User: The target is a bacterial CRM domain-containing protein.

Target sequence: MTGAQRAEFRKAANTLKPIFQIGKEDIGENLIKSVDEALTKRELIKLAVLETSSLTAKEAAAALAERTGAEMIQCIGRKFVLYRQKPEE

Starting minibinder: SRIRRRRTLRRTRRLIRQATRLHRRVQRMNQRARDPVAAIALNFQLKNIALAQVMYQEALQTNDPKAIHDAEELSEATVEELSDIEADLQ

Predicted structure:
């Protein structure tokens, strides 16, 4: 990903609302499956990390990115955004 | 405090009821909109409603401050995320 591409994705990420939260179960199988399915349909998604989680936002983003083959493009406070290029239809 | 814990438990019960109603409403909206990402998020949030109910019951039985806080936090977050999904579908 180029620097210009990354900057564009970060701009788009600013307007996203979270659709998943990470809590007591941390990076569980249900979360991984849901994120993978969502990234197949939408290249950018935002997640929130609850105080109940044992992970920081950066830790959660790194773990989930690795498990889903995604890239973290933004992490601000307890929210982060993942990017994964979806297949062409 | 005992008074604060009782208030939080009552609020958590209300939040779980609110999440349940909201999930049903947003799911009906998505039956028409057919947004595949909303469908995935709705299914995920349904599981969190079930978890919130379990955590709420444990908090009632134990009266443990951490269990009470955790149940409220998940219940609040679930309502918030369902409200965000609803806004996206409108």
């Amino acid at each position: 990903m180029t620097g210009a591409q990354r900057a564009e994705f970060r701009k788009a990420a600013n307007t996203l609302k979270p659709i998943f939260q990470i809590g007591k179960e941390d990076i569980g199988e249900n979360l991984i499956k849901s994120v993978d399915e969502a990234l197949t349909k939408r290249e950018l998604i935002k997640l929130a990390v609850l105080e109940t989680s044992s992970l920081t936002a950066k830790e959660a983003a790194a773990a989930l990115a690795e498990r889903t083959g995604a890239e973290m493009i933004q992490c601000i406070g307890r929210k982060f955004v993942l990017y994964r290029q979806k297949p062409e239809e | 405090s005992r008074i604060r814990r009782r208030r939080t438990l009552r609020r958590t019960r209300r939040l779980i009821r609110q999440a349940t109603r909201l999930h049903r409403r947003v799911q009906r909206m998505n039956q028409r909109a057919r947004d595949p990402v909303a469908a995935i998020a709705l299914n995920f949030q349904l599981k969190n409603i079930a978890l919130a109910q379990v955590m709420y019951q444990e908090a009632l039985q134990t009266n443990d401050p951490k269990a009470i806080h955790d149940a409220e936090e998940l219940s609040e977050a679930t309502v918030e995320e369902l409200s965000d999904i609803e806004a996206d579908l409108q």

Model: All structures and binding changes here are computed predictions, not laboratory measurements.

User: Binder Q45, on helix 2, hydrogen-bonds to target Q21 and the backbone of target I19. Is Q45Y a neutral change for binding?

Model: No, it is predicted to be highly detrimental. Tyrosine keeps the backbone bond and rests against both residues, but loses the hydrogen bond to target Q21. The ring probably fits this polar spot poorly, and contacts shift elsewhere too. The starting design remains the current lead.

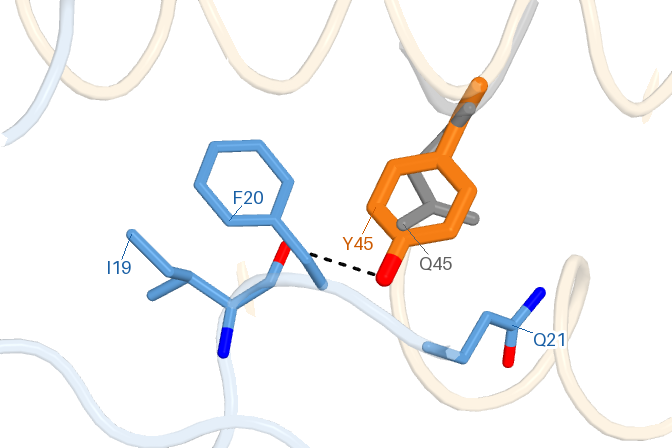
Q45Y beside target I19, F20 and Q21, with the old side chain gray, the new one orange and target residues blue. Dashes in these pictures mark polar contacts in a single prediction; the description keeps to bonds found in a majority of the models.

User: Binder I40, also on helix 2, lies against target F20, S34 and E37. Does I40R hurt binding?

Model: Yes, predicted binding suffers badly, and no reliable bound arrangement emerges. A long, charged side chain likely cannot replace compact nonpolar packing beside target F20.

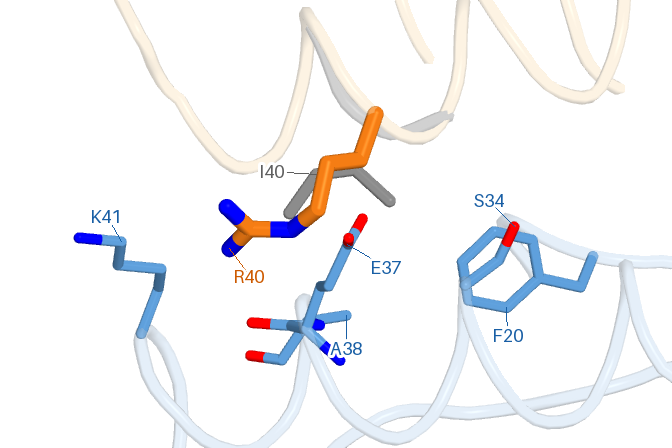
I40R overlaid on the current lead's pose, near target F20, S34 and E37.

User: Could I40V, at the same spot, give a tighter hold?

Model: No, the modelled hold is looser. Valine reaches the same three target residues, but with one carbon fewer it may fill the space less well.

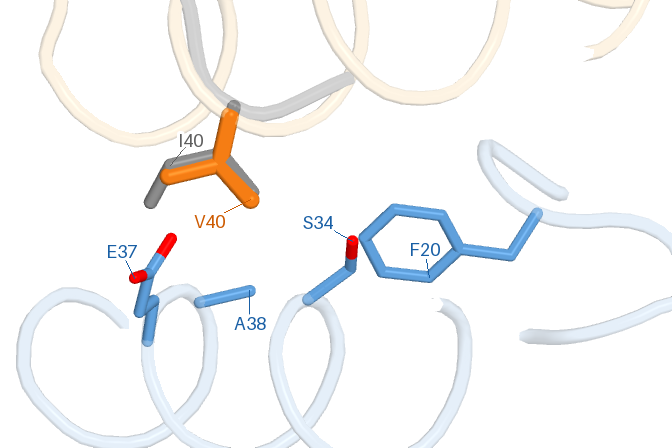
I40V with target F20, S34, E37 and A38.

User: Binder F44, on helix 2, nestles against target F20 and L31. Is F44Y an improvement over the current lead?

Model: No, it is predicted to be on par and is not kept. Tyrosine retains both contacts and adds a hydrogen bond to the backbone of target Q21, which may only repay the cost of burying its hydroxyl.

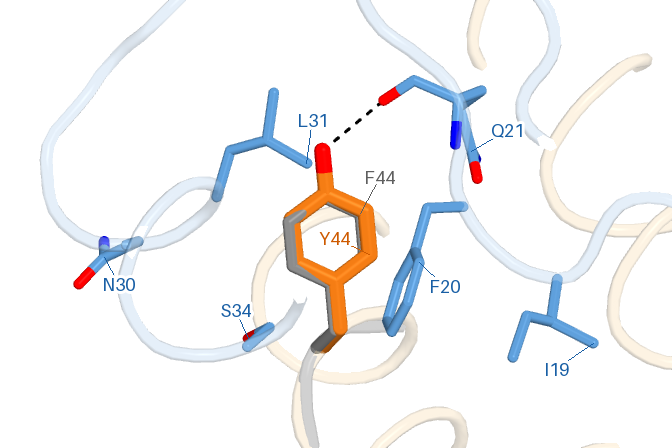
F44Y among target F20, Q21 and L31.

User: Which direction does binding move when F44V replaces that ring?

Model: Sharply downward in the prediction, with no dependable placement of the binder. Valine is probably too short to span target F20 and L31.

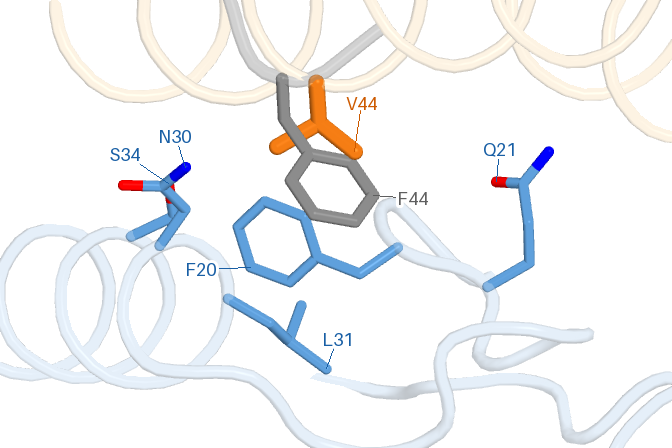
F44V near target F20, L31 and S34.

User: Binder K47, on helix 2, touches target N30 and hydrogen-bonds to it. Is K47E neutral?

Model: No, the computed effect is strongly detrimental. Glutamate still hydrogen-bonds to target N30 but loses the packing. Its shorter reach or reversed charge may matter, though the contacts alone hardly explain so large a drop.

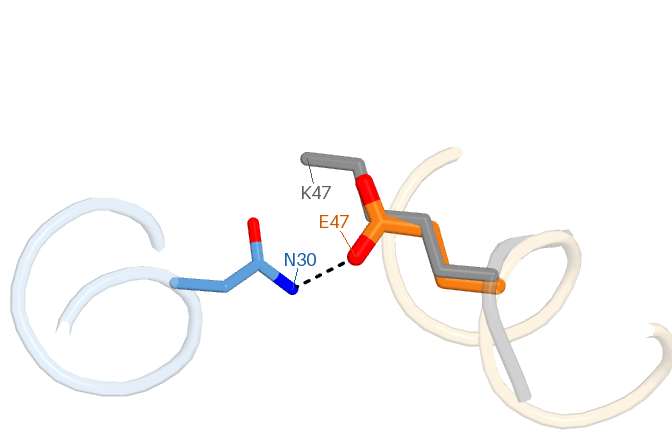
K47E beside target N30.

User: Does F44N, replacing the binder's ring against target F20 and L31, hurt binding?

Model: Yes, it is predicted to hurt severely, leaving the binding mode uncertain. A small polar amide seems a poor partner for these hydrophobic residues.

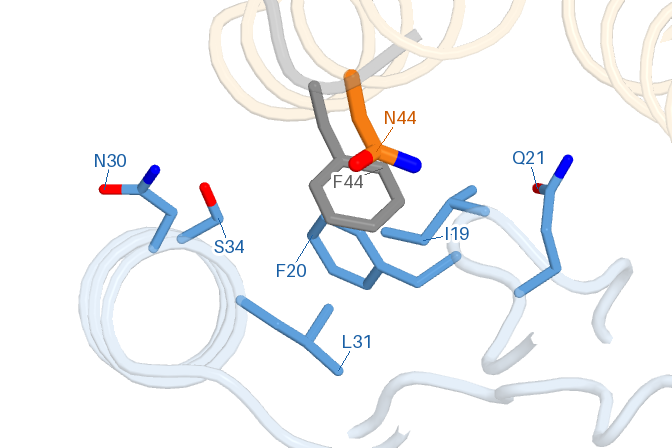
F44N near target F20, L31 and S34.

User: Binder V37, on helix 2, touches target K41 and R42. Binder E73, on helix 3, touches target L50 and E51, and hydrogen-bonds to target T52 and the backbone of E51 and T52. Could V37M/E73I tighten the hold?

Model: Yes, the predicted hold is tighter, and this variant becomes the current lead. Methionine adds target A38 to valine's contacts, while isoleucine lies along target L50, E51 and T52. Binder D70 trades its hydrogen bond to target T52 for a salt bridge with target K24, among other shifts. Fuller packing and removal of a negative charge beside target E51 could both help, but neither substitution can be credited alone.

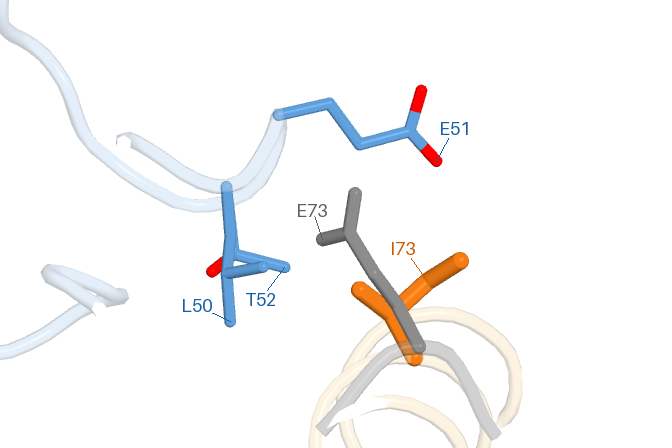
E73I with target L50, E51 and T52.

User: Binder F44 now contacts target F20, L31 and S34. Is F44Y an improvement in this background?

Model: No, it is a large predicted step backward. Tyrosine again touches target F20 and L31 and bonds to the Q21 backbone, but misses S34. This interface may leave less room for the hydroxyl, so tolerance in one background need not transfer to another.

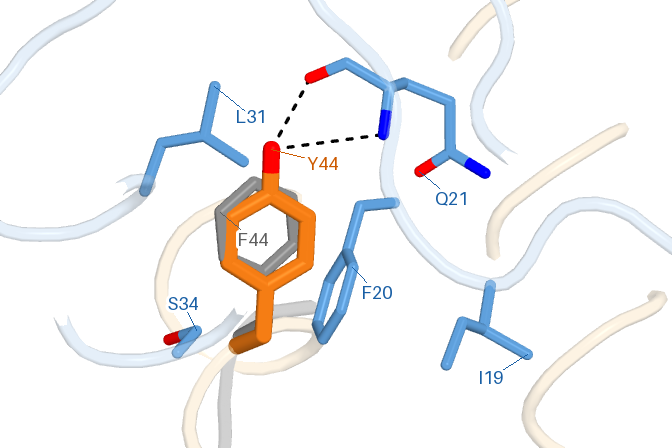
F44Y among target F20, Q21, L31 and S34.

User: Binder H69, on helix 3, touches target E51 and hydrogen-bonds to it. Which way does binding move with H69K?

Model: Nowhere; the prediction stays flat, and histidine is retained. Lysine makes no lasting target contact, suggesting that this position contributes little.

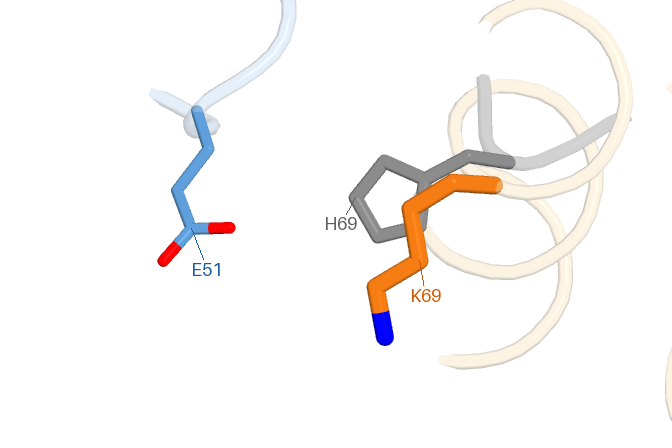
H69K beside target E51.

User: Binder M37 lies against target A38, K41 and R42. Is M37A neutral?

Model: No, it is predicted to be very damaging, and no convincing complex forms. Alanine presumably leaves empty a space that methionine, or even valine, can occupy.

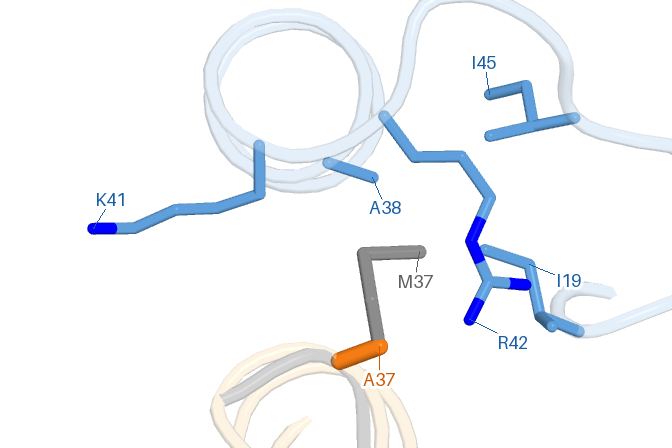
M37A overlaid on the current lead's pose, near target A38, K41 and R42.

User: In the current lead, binder Q45 hydrogen-bonds to target Q21. Does Q45Y hurt here?

Model: Yes, expected binding falls steeply again. Tyrosine bonds to the backbone of target I19 and Q21, while binder D84 loses touch with target K17. Those backbone bonds apparently cannot replace glutamine's fit.

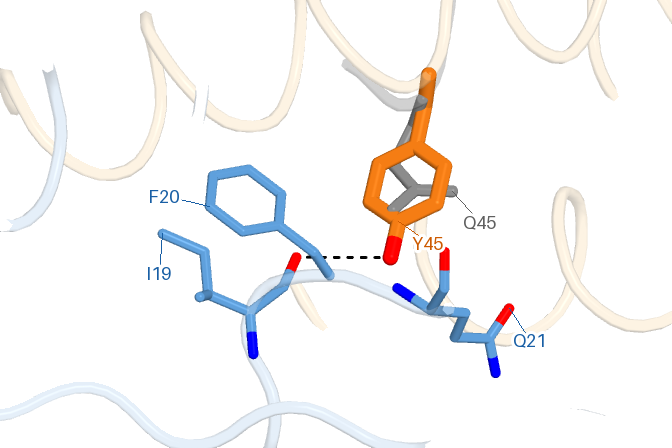
Q45Y with target I19, F20 and Q21.

User: Binder N48, on helix 2, only grazes target Q21. Could N48Q give a tighter hold?

Model: Yes, the modelled hold is tighter, making this the current lead. Glutamine's extra methylene probably supplies the reach to settle against target Q21. That residue also regains a hydrogen bond from binder T78, present in the starting design, while losing contact with binder A77.

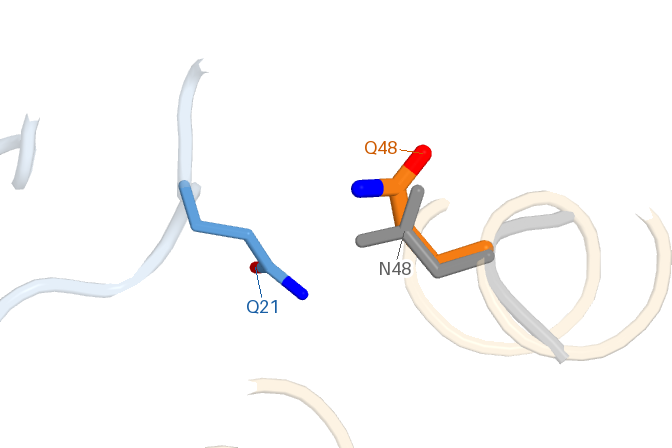
N48Q beside target Q21.

User: Is T78W, which replaces that hydrogen-bonding threonine on binder helix 3, an improvement?

Model: No, it is a major step backward in predicted binding. Tryptophan finds no stable contact, binder Q48 parts from target Q21, and binder I73 from target L50. Its bulk likely disturbs the neighboring packing.

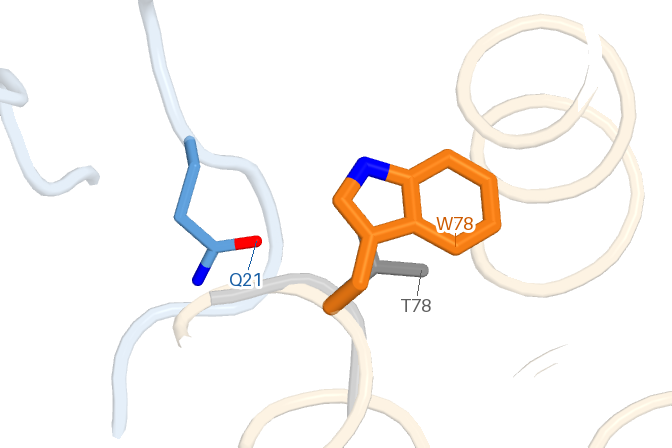
T78W beside target Q21.

User: Binder K47 now simply rests against target N30. Which direction does binding take with K47R?

Model: It stays level in the prediction, so lysine remains. Arginine makes the same contact. Given the glutamate result, a long, positive side chain seems to suit this position.

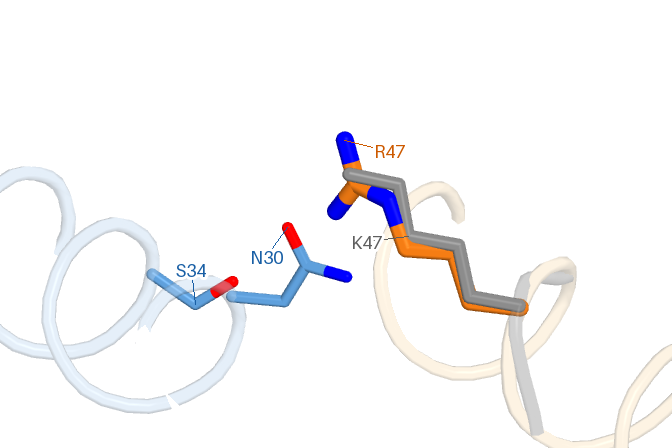
K47R with target N30 and S34.

User: Binder D70, on helix 3, forms a salt bridge with target K24 and touches target T52. Is D70M neutral?

Model: No, it is computed to be very harmful, and the binder cannot be placed reliably. Losing the charge pair is the likely cause.

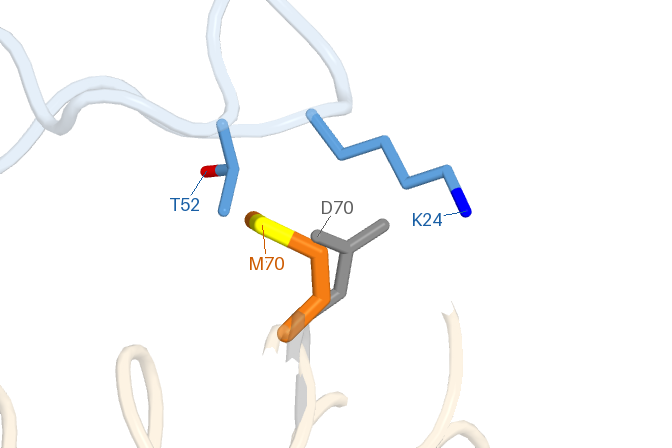
D70M overlaid on the current lead's pose, near target K24 and T52.

User: Binder F44 sits against target F20 and L31 in the current lead. Does F44M hurt binding?

Model: Yes, predicted binding drops greatly, with no well-defined docking. Hydrophobicity alone appears insufficient; the site probably needs a flat, rigid ring.

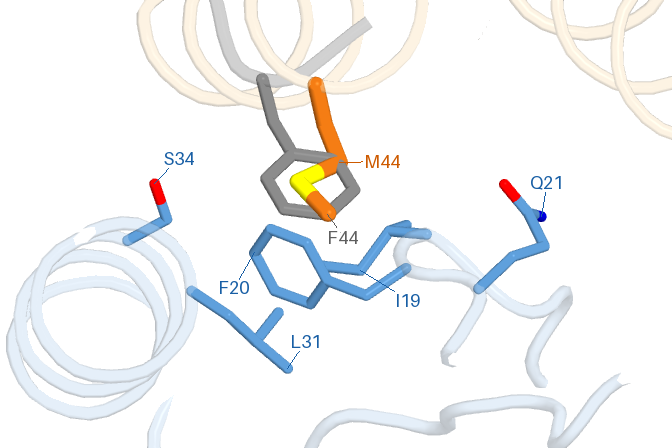
F44M near target F20, L31 and S34.

User: Binder E81, on helix 3, touches target P18. Could E81I tighten the hold?

Model: Yes, a tighter hold is predicted, and the substitution is kept. Isoleucine lies along target I19, F20 and Q21. Binder F44 gains contact with target S34 and binder L74 with target Q21, although binder D88 loses a salt bridge to target K17. A branched nonpolar side chain probably covers this stretch better than a carboxylate.

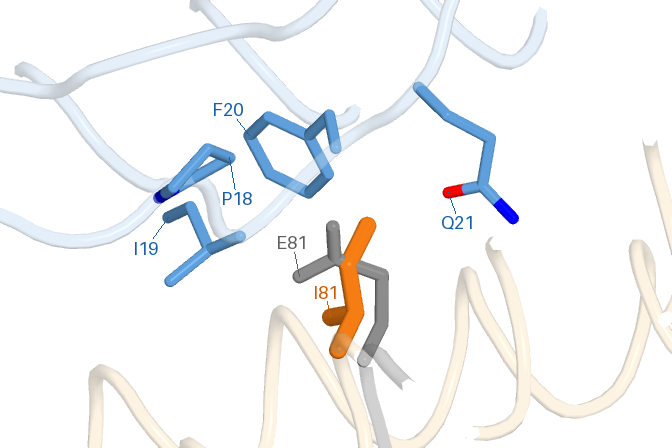
E81I with target P18, I19, F20 and Q21.

User: Which design is best overall?

Model: The V37M/N48Q/E73I/E81I variant, whose predicted binding is far better than the starting design's.

Its sequence: SRIRRRRTLRRTRRLIRQATRLHRRVQRMNQRARDPMAAIALNFQLKQIALAQVMYQEALQTNDPKAIHDAEILSEATVEILSDIEADLQ

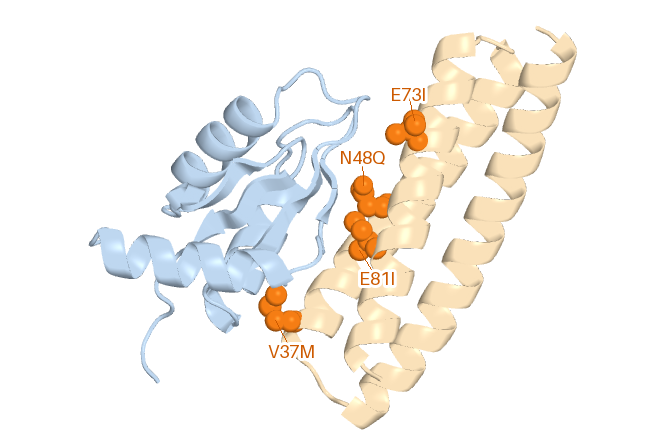
The whole final complex, with the target pale blue, the binder pale orange and side chains that differ from the start as orange spheres.

User: What does this target want from a binder?

Model: The predictions favor nonpolar packing around target F20, supplied by phenylalanine at binder position 44 and isoleucines at 40 and 81. They also favor, as a pair, binder M37 against target A38, K41 and R42, and binder I73 along the target's L50 to T52 loop.

Around target Q21, they favor polar side chains of suitable reach: binder Q45 and T78 for hydrogen bonds, and Q48 for packing. Binder D70 supplies a negative charge for target K24, and either lysine or arginine serves at binder position 47, beside target N30.

On the binder, the predictions argue against shrinking 37 or 40, putting arginine at 40, losing the ring at 44, placing bulky aromatics at 45 or 78, making 47 acidic, or removing the acid at 70. Even tyrosine at 44 is neutral at best and can be very costly.